Designing a minibinder for the UPF0149 protein XCC3260

How does a small protein hold on to a surface that is both oily and charged? The site considered here, on the UPF0149 protein XCC3260, sets hydrophobic side chains among many glutamates and aspartates and the occasional arginine. Covering the oily parts releases water, which is generally favorable, but covering a charge is costly unless the binder supplies a partner for it.

The target sequence is: MDLPDVAAVQHESRQLDLASSAAELHGGLCGWLSGGGADSADWLARILADTAQVAPAQGGALDQMRQATVAQLEDRDFAFELLLTEDGAPLPARTDALFDWCRAFLGGFGLAAQQRPALSEEGEEALQDLARLAQASSDDFDTAEEDDTALAEIEEFVRVAVLLLHGDCVMGPRFRQRLN

The starting binder sequence is: SLFRIFKLLNSYFKNNPGDISIDGAQKLFERLLVLFIIRLERAGDEEKEELEEMYEEFEESFEEFIEELKELKEQ

Folding the sequences together gives this model.
């Protein structure tokens, strides 16, 4: 199942008067789900920590993003993708979107993982690395050519880190329960 | 770094053996290979040697993991 267009997500965010970018909304959703948060209609209120937040319209872009994200995180062919920027965005914008994504992810993950999950050693390290990315800025990059390669590696690191954390908190415990 | 990504993949595979297909694991490794090739094309001579050694270690570890998965799924 494919993610909705960034523009569609950003449009619905404006309709709801949210300050969040598509990257921040997707990052927060992924953090919530990876930390064991429920796949429910109130996910937006949960990641914004705002009980008055209206749920996304059924069948709208935010609802499609939720459904696609759940399917992608559980996909055994590992189709999980980050929702970041529109195609052709300049490198500084893509880089900042990735860091904003990481920041929102940590927020959602922390809200969902109120009880400390038993993370693997690498999962703990992955969280620390995501925290460093969340504090970063595109201003920290020196040259554009090296930045494209570095960004691709960072994107893949984030993608795999999220799969690991989701595995630690959700898929691993689910699998162990089924062996009984 | 590329080594860090491989370390995470290896941990993911160890922690989730019942959920991973052999094809899925190969697809994850192939994505890492693409990043390695891109990095290698831009590397200087000393960095190239380090990257090639790192890749050989990854490939050996991945082949061992695939054999473990095959053994588990045959049971």

All structures and binding effects here are computed rather than measured, and they could be mistaken.

The binder has three helices and 75 residues, so any higher residue number belongs to the target. Its first helix lays I5, L8, L9 and Y12 across a hydrophobic patch that includes target F157, V160, L163 and L164. A loop then passes target R76 and F78, and the second helix runs alongside target T149, E153 and E156. Each trial makes one or two substitutions, chosen by a script, in the best design so far, which I call the reference.

Trial 1 combines Y12M and G24A. Binder Y12 hydrogen-bonds to target R76 and rests against F78, L163 and L164, while G24, in the second helix, only grazes target R76, D77 and F78. The pair is predicted to have a neutral influence on binding, and the reference stays. M12 keeps the leucine contacts but loses R76 and F78, while A24 meets D77 and F78. A gain may offset a loss, though the trial cannot separate them.

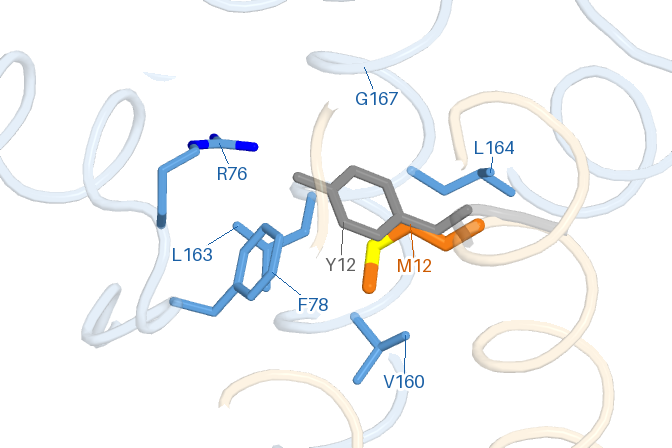
Y12M near target R76, F78, L163 and L164, with the old side chain in gray, the new one in orange and target residues in blue. Throughout, dashed lines are the polar contacts of just the one model drawn; the discussion ignores those that don't recur across predictions.

Trial 2 makes D19F and L28E. In the binder's loop, D19 lies against target R76 and hydrogen-bonds to it through the backbone, while L28, in the second helix, touches target F78. The prediction is that the pair strengthens binding, and it becomes the reference. F19 contacts target M171, and binder G18 and S21 now hydrogen-bond to R76. E28 still touches F78 and adds a salt bridge to target R159, despite the nearby negative charge of E156. The new hydrophobic contact, the new charge pair or both could be responsible.

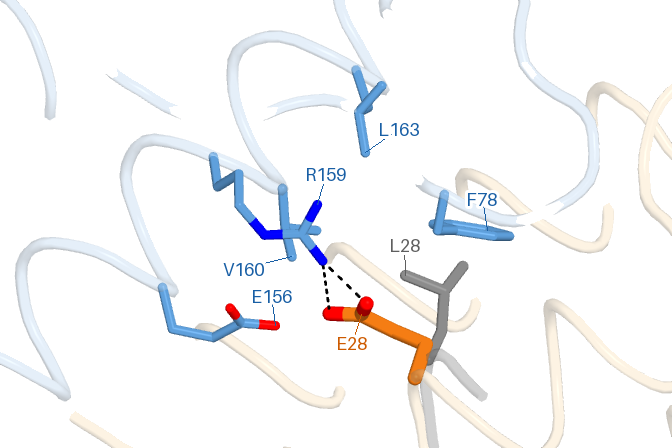
L28E beside target F78, E156 and R159.

Trial 3 introduces E28R and L35H in the second helix. E28 pairs with target R159, and L35 lies against target A152, E153 and E156. In the computation, this variant behaves as a severely compromised binder and is dropped. No reliable bound arrangement emerges, so there are no new contacts to read. Arginine may repel R159, and histidine may fit poorly where leucine sat, but neither change is tested alone.

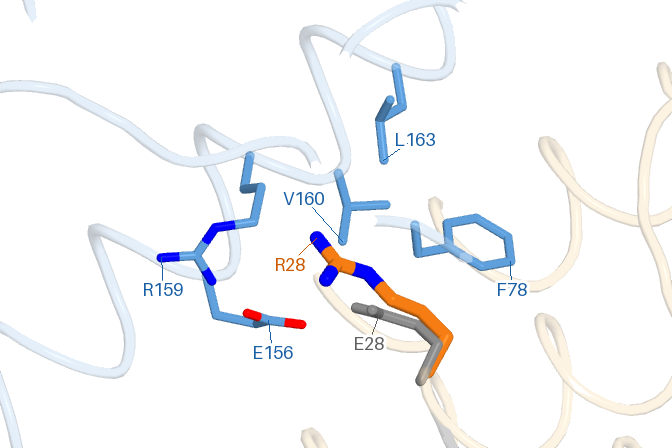
E28R with target F78, E156 and R159.

Trial 4 evaluates F19W, at the loop position that touches target M171. The computed call is neutral, so F19 stays. Tryptophan reaches target R76 and F175 as well as M171, and its backbone hydrogen-bonds to R76 while that of binder G18 lets go. The larger ring seems to rearrange the loop's contacts without adding much overall.

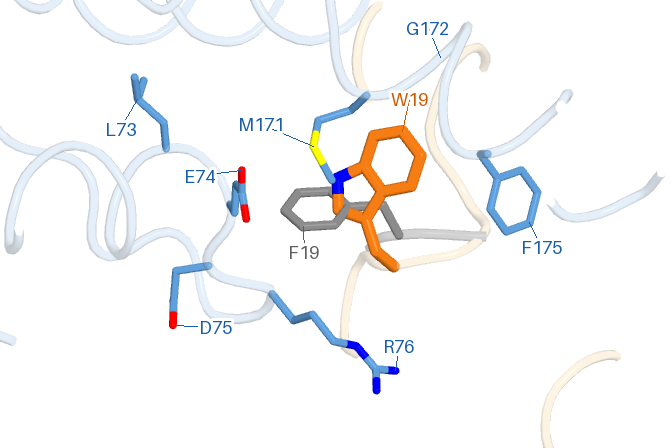
F19W among target R76, M171, G172 and F175.

Trial 5 makes G18Q, replacing the loop glycine whose backbone hydrogen-bonds to target R76. This substitution is predicted to favor binding and is carried forward. Q18 gives up that bond and settles against target F175. A likely reason is that glutamine can cover part of the aromatic ring, which glycine has no side chain to do.

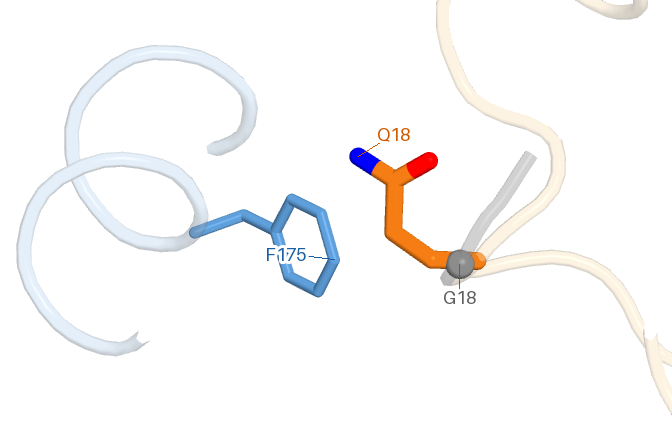
G18Q next to target F175.

Trial 6 makes R4Y in the first helix, where R4 forms salt bridges with target E125 and D129 and leans on F157. The expectation is that it weakens binding, so R4 stays. Tyrosine still touches F157 and hydrogen-bonds to D129, but the salt bridges are gone. A neutral hydroxyl is probably a poor replacement for a positive charge among these acids.

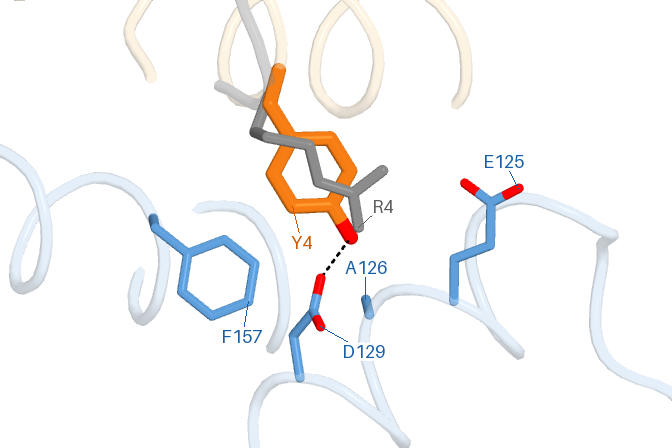
R4Y facing target E125, D129 and F157.

Trial 7, N15Q, lengthens a first-helix side chain that only brushes target S120, L164 and D168. The modelled variant behaves much like the reference and is not kept. Q15 hydrogen-bonds to target S120 and E122, and binder L8 regains contact with V160. However, L8 loses touch with E122 and binder S11 loses its hydrogen bond there, so the changes may cancel.

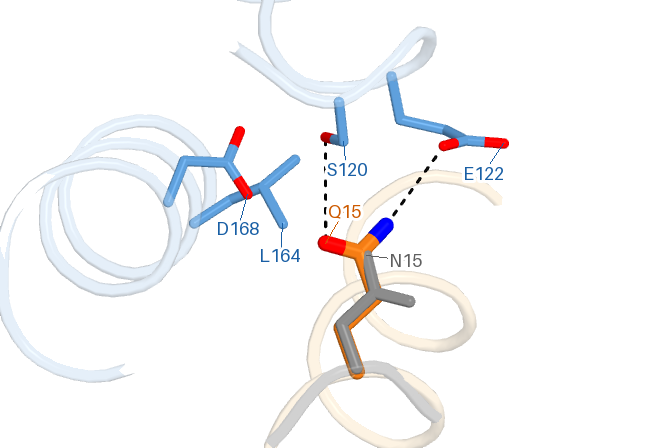
N15Q near target S120, E122, L164 and D168.

Trial 8 evaluates R39A, at a second-helix arginine that forms a salt bridge with target E153. The predicted effect is neutral, and the reference is unchanged. Alanine hardly reaches E153, so this bridge appears dispensable, perhaps because water solvates the separated charges about as well.

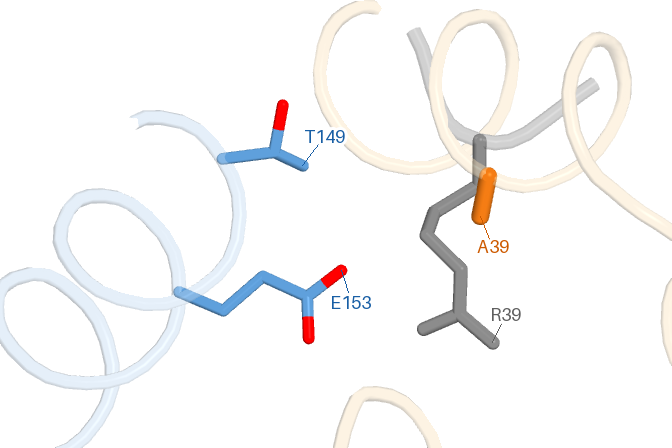
R39A beside target T149 and E153.

Trial 9 makes I20S in the loop, where isoleucine sits against target F78. This substitution is predicted to disfavor binding strongly and is discarded. The variant cannot be placed on the target with any confidence. Serine is small and polar, so it probably leaves F78 poorly covered, and it may also deprive the loop of hydrophobic support.

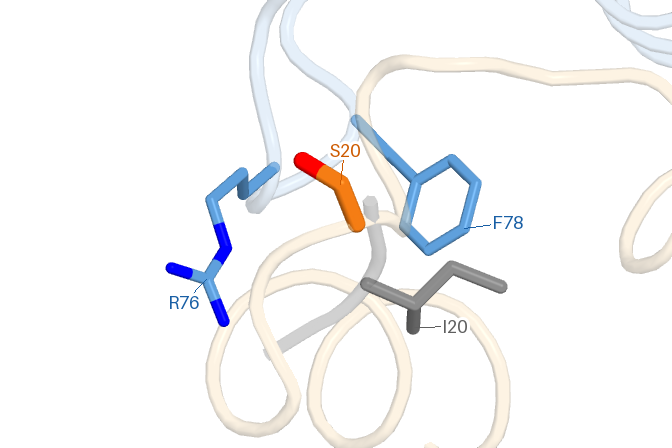
I20S near target R76 and F78, with the variant laid onto the earlier design's pose.

Trial 10 makes E28Y, replacing the glutamate that touches target F78 and pairs with R159 close to E156. The forecast is weaker binding, so E28 stays. Tyrosine contacts F78, R159 and V160 and hydrogen-bonds to E156, while binder L8 and L35 slip away from E122 and A152, respectively. The ring's contacts apparently do not repay the lost salt bridge and the disturbance elsewhere.

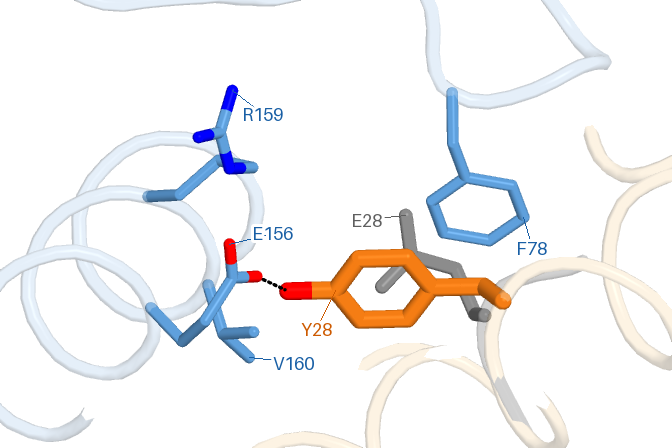
E28Y among target F78, E156, R159 and V160.

Trial 11 makes N16Y, at a loop asparagine that just skims target G167, M171 and G172. The variant is modelled as an improved binder and becomes the reference. Y16 lies over G167 and G172, and hydrogen-bonds to the backbone of G167 and D168 and to the D168 side chain. Binder S11 also gains contact with target L164. Glycines leave a helix's backbone exposed, which plausibly suits a flat ring tipped with a hydroxyl.

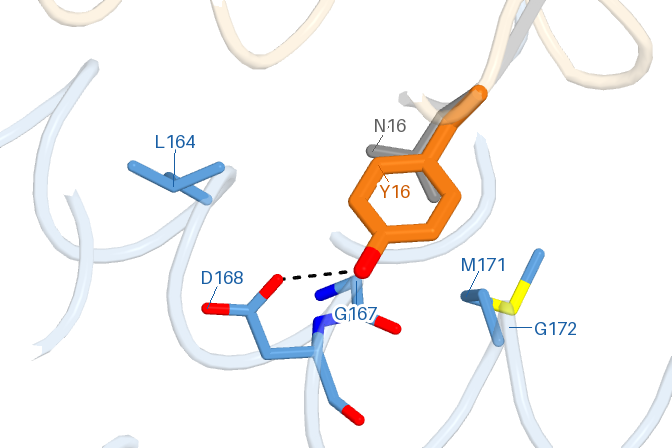
N16Y alongside target G167, D168, M171 and G172.

Trial 12 evaluates I5R with F19Y. Binder I5 nestles against target E153, E156 and F157, and F19 now touches target M171 and F175. The computed call is strongly unfavorable, and neither is kept. R5 retains its neighbors and adds a salt bridge and hydrogen bond to E153, while Y19 retains its own and hydrogen-bonds to the M171 backbone. These contacts do not explain the drop. Binder R4, K7 and R31 lose their close fit against F157, E122 and R159, respectively, which could reflect a wider shift in the interface.

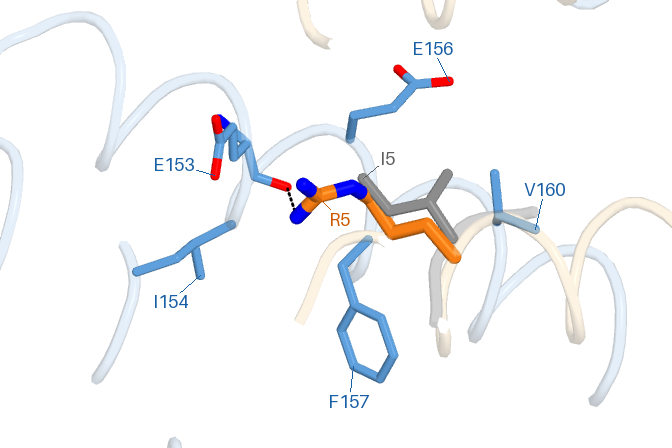
I5R facing target E153, E156 and F157.

Trial 13 makes F13M in the first helix, where phenylalanine touches target F78. The substitution is predicted to have little influence on binding, and F13 stays. Methionine makes no lasting target contact and binder S11 loses L164, but binder L9 now meets F78, which may compensate.

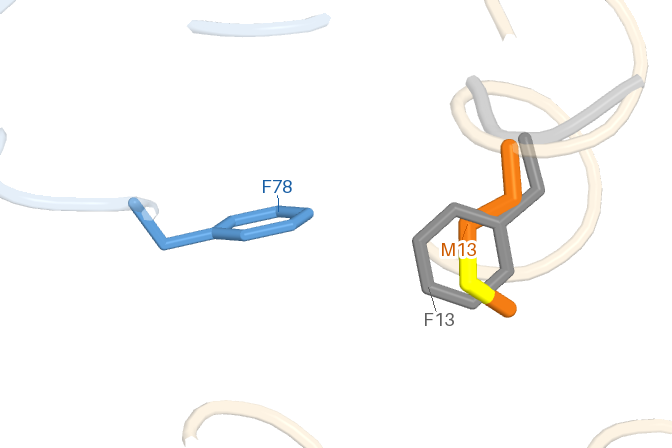
F13M near target F78.

Trial 14, E49K, reverses a charge in the third helix at a position with no persistent target contact. I expect from the calculation that binding is about unchanged, and the reference stands. Lysine does not engage the target either, so its charge is probably too distant to matter.

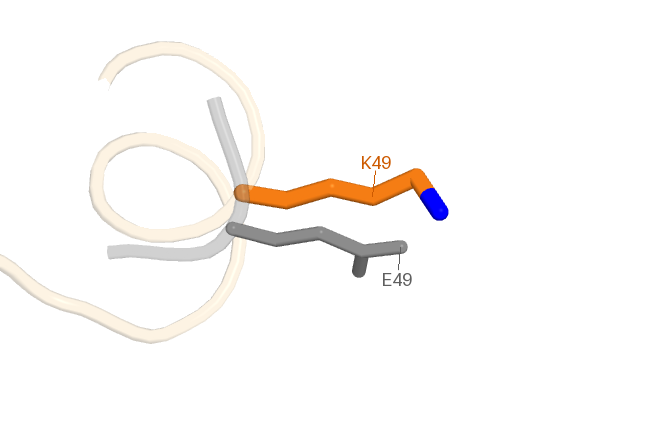
E49K on the binder, with no target residue close enough to be drawn.

Trial 15 combines Y16F and E28D. Y16 lies over target G167 and G172 and hydrogen-bonds to G167 and D168, while E28 touches target F78 and pairs with R159. The variant is predicted to be a much poorer binder and is set aside. F16 keeps the ring contacts without the hydrogen bonds, and D28 keeps the same partners, salt bridge included. Binder K7 and L8 lose contact with target E122, and S11 with L164. The missing hydroxyl is a natural suspect, but the shorter acid could also pull the binder out of position.

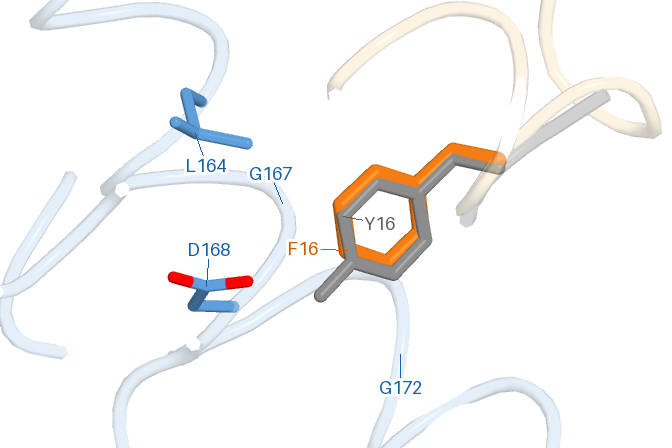
Y16F beside target G167, D168 and G172.

Trial 16 evaluates G24S, at the glycine lying just within reach of target R76, D77 and F78. The predicted effect is unfavorable, so G24 stays. Serine touches D77 and hydrogen-bonds to the backbone of R76 and D77. Meanwhile, binder R4 loses its bridge to E125 and approaches the like charge of R132, and K7 and L8 lose contact with E122 and A126, respectively. Since alanine seems tolerated alongside Y12M, the cause may be serine's polar contacts shifting the binder, more than simple crowding.

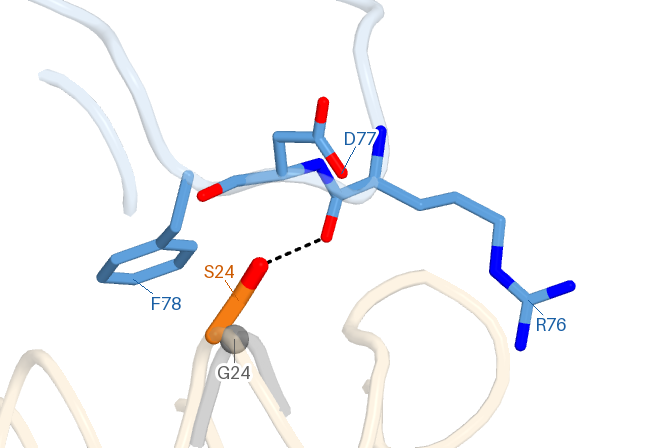
G24S next to target R76, D77 and F78.

Trial 17 pairs I5R with Y12N in the first helix. I5 contacts target E153, E156 and F157, and Y12 contacts target F78, L163 and L164. Together they are predicted to disfavor binding greatly, and the reference holds. No trustworthy complex results. Placing polar side chains at both positions probably undermines the helix's hydrophobic face. Both trials containing I5R fare badly, which casts suspicion on it without isolating it.

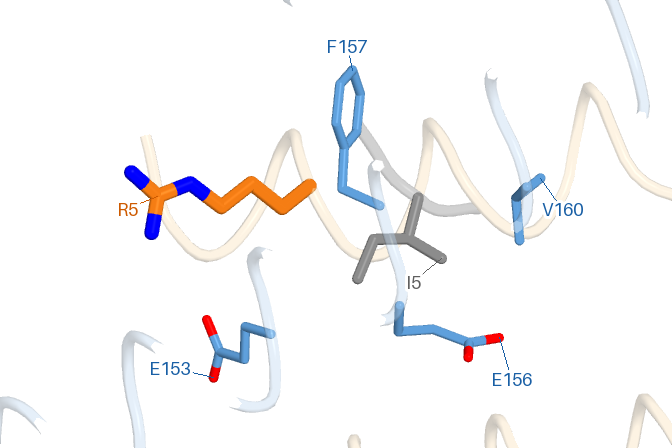
I5R near target E153, E156, F157 and V160, with the variant laid onto the earlier design's pose.

The best design overall is the one from trial 11, carrying N16Y, G18Q, D19F and L28E. It is predicted to bind far better than the starting design, and its interface is modelled with confidence.

Its sequence is: SLFRIFKLLNSYFKNYPQFISIDGAQKEFERLLVLFIIRLERAGDEEKEELEEMYEEFEESFEEFIEELKELKEQ

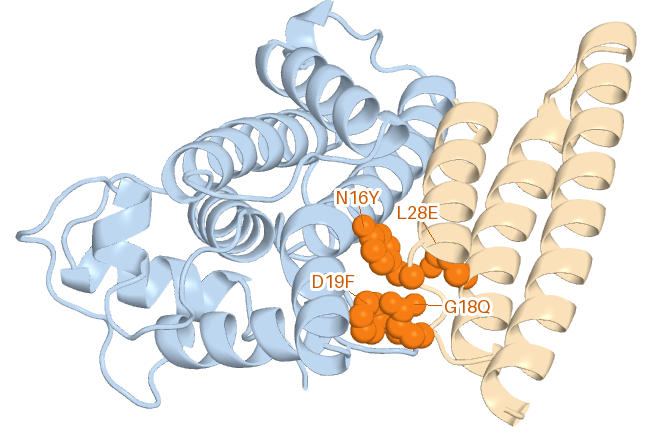
The whole final complex, with the target in pale blue, the binder in pale orange and the side chains that differ from the start as orange spheres.

The predictions favor a binder with a hydrophobic center: I5, L8, L9 and Y12 along the target helix from F157 to L164, I20 against target F78, and L35 near target A152. Of these, only I20 is tested alone, so the case for the others rests on modelled contacts and paired substitutions. In the binder's loop, they favor tyrosine at 16 to meet target G167 and D168, glutamine over glycine at 18 to reach F175, and phenylalanine or tryptophan at 19 beside M171.

Around that center, the predictions favor particular charge pairs, with arginine at binder position 4 facing target E125 and D129, and glutamate at 28 facing R159. Binder positions 13, 15, 39 and 49 tolerate the changes tried. The things to avoid are serine at 20 or 24, tyrosine in place of the charges at 4 or 28 and, less certainly, arginine at 5 or 28 and loss of the hydroxyl at 16. An added hydrogen bond is no guarantee of better predicted binding here, especially when contacts along the first helix give way in exchange.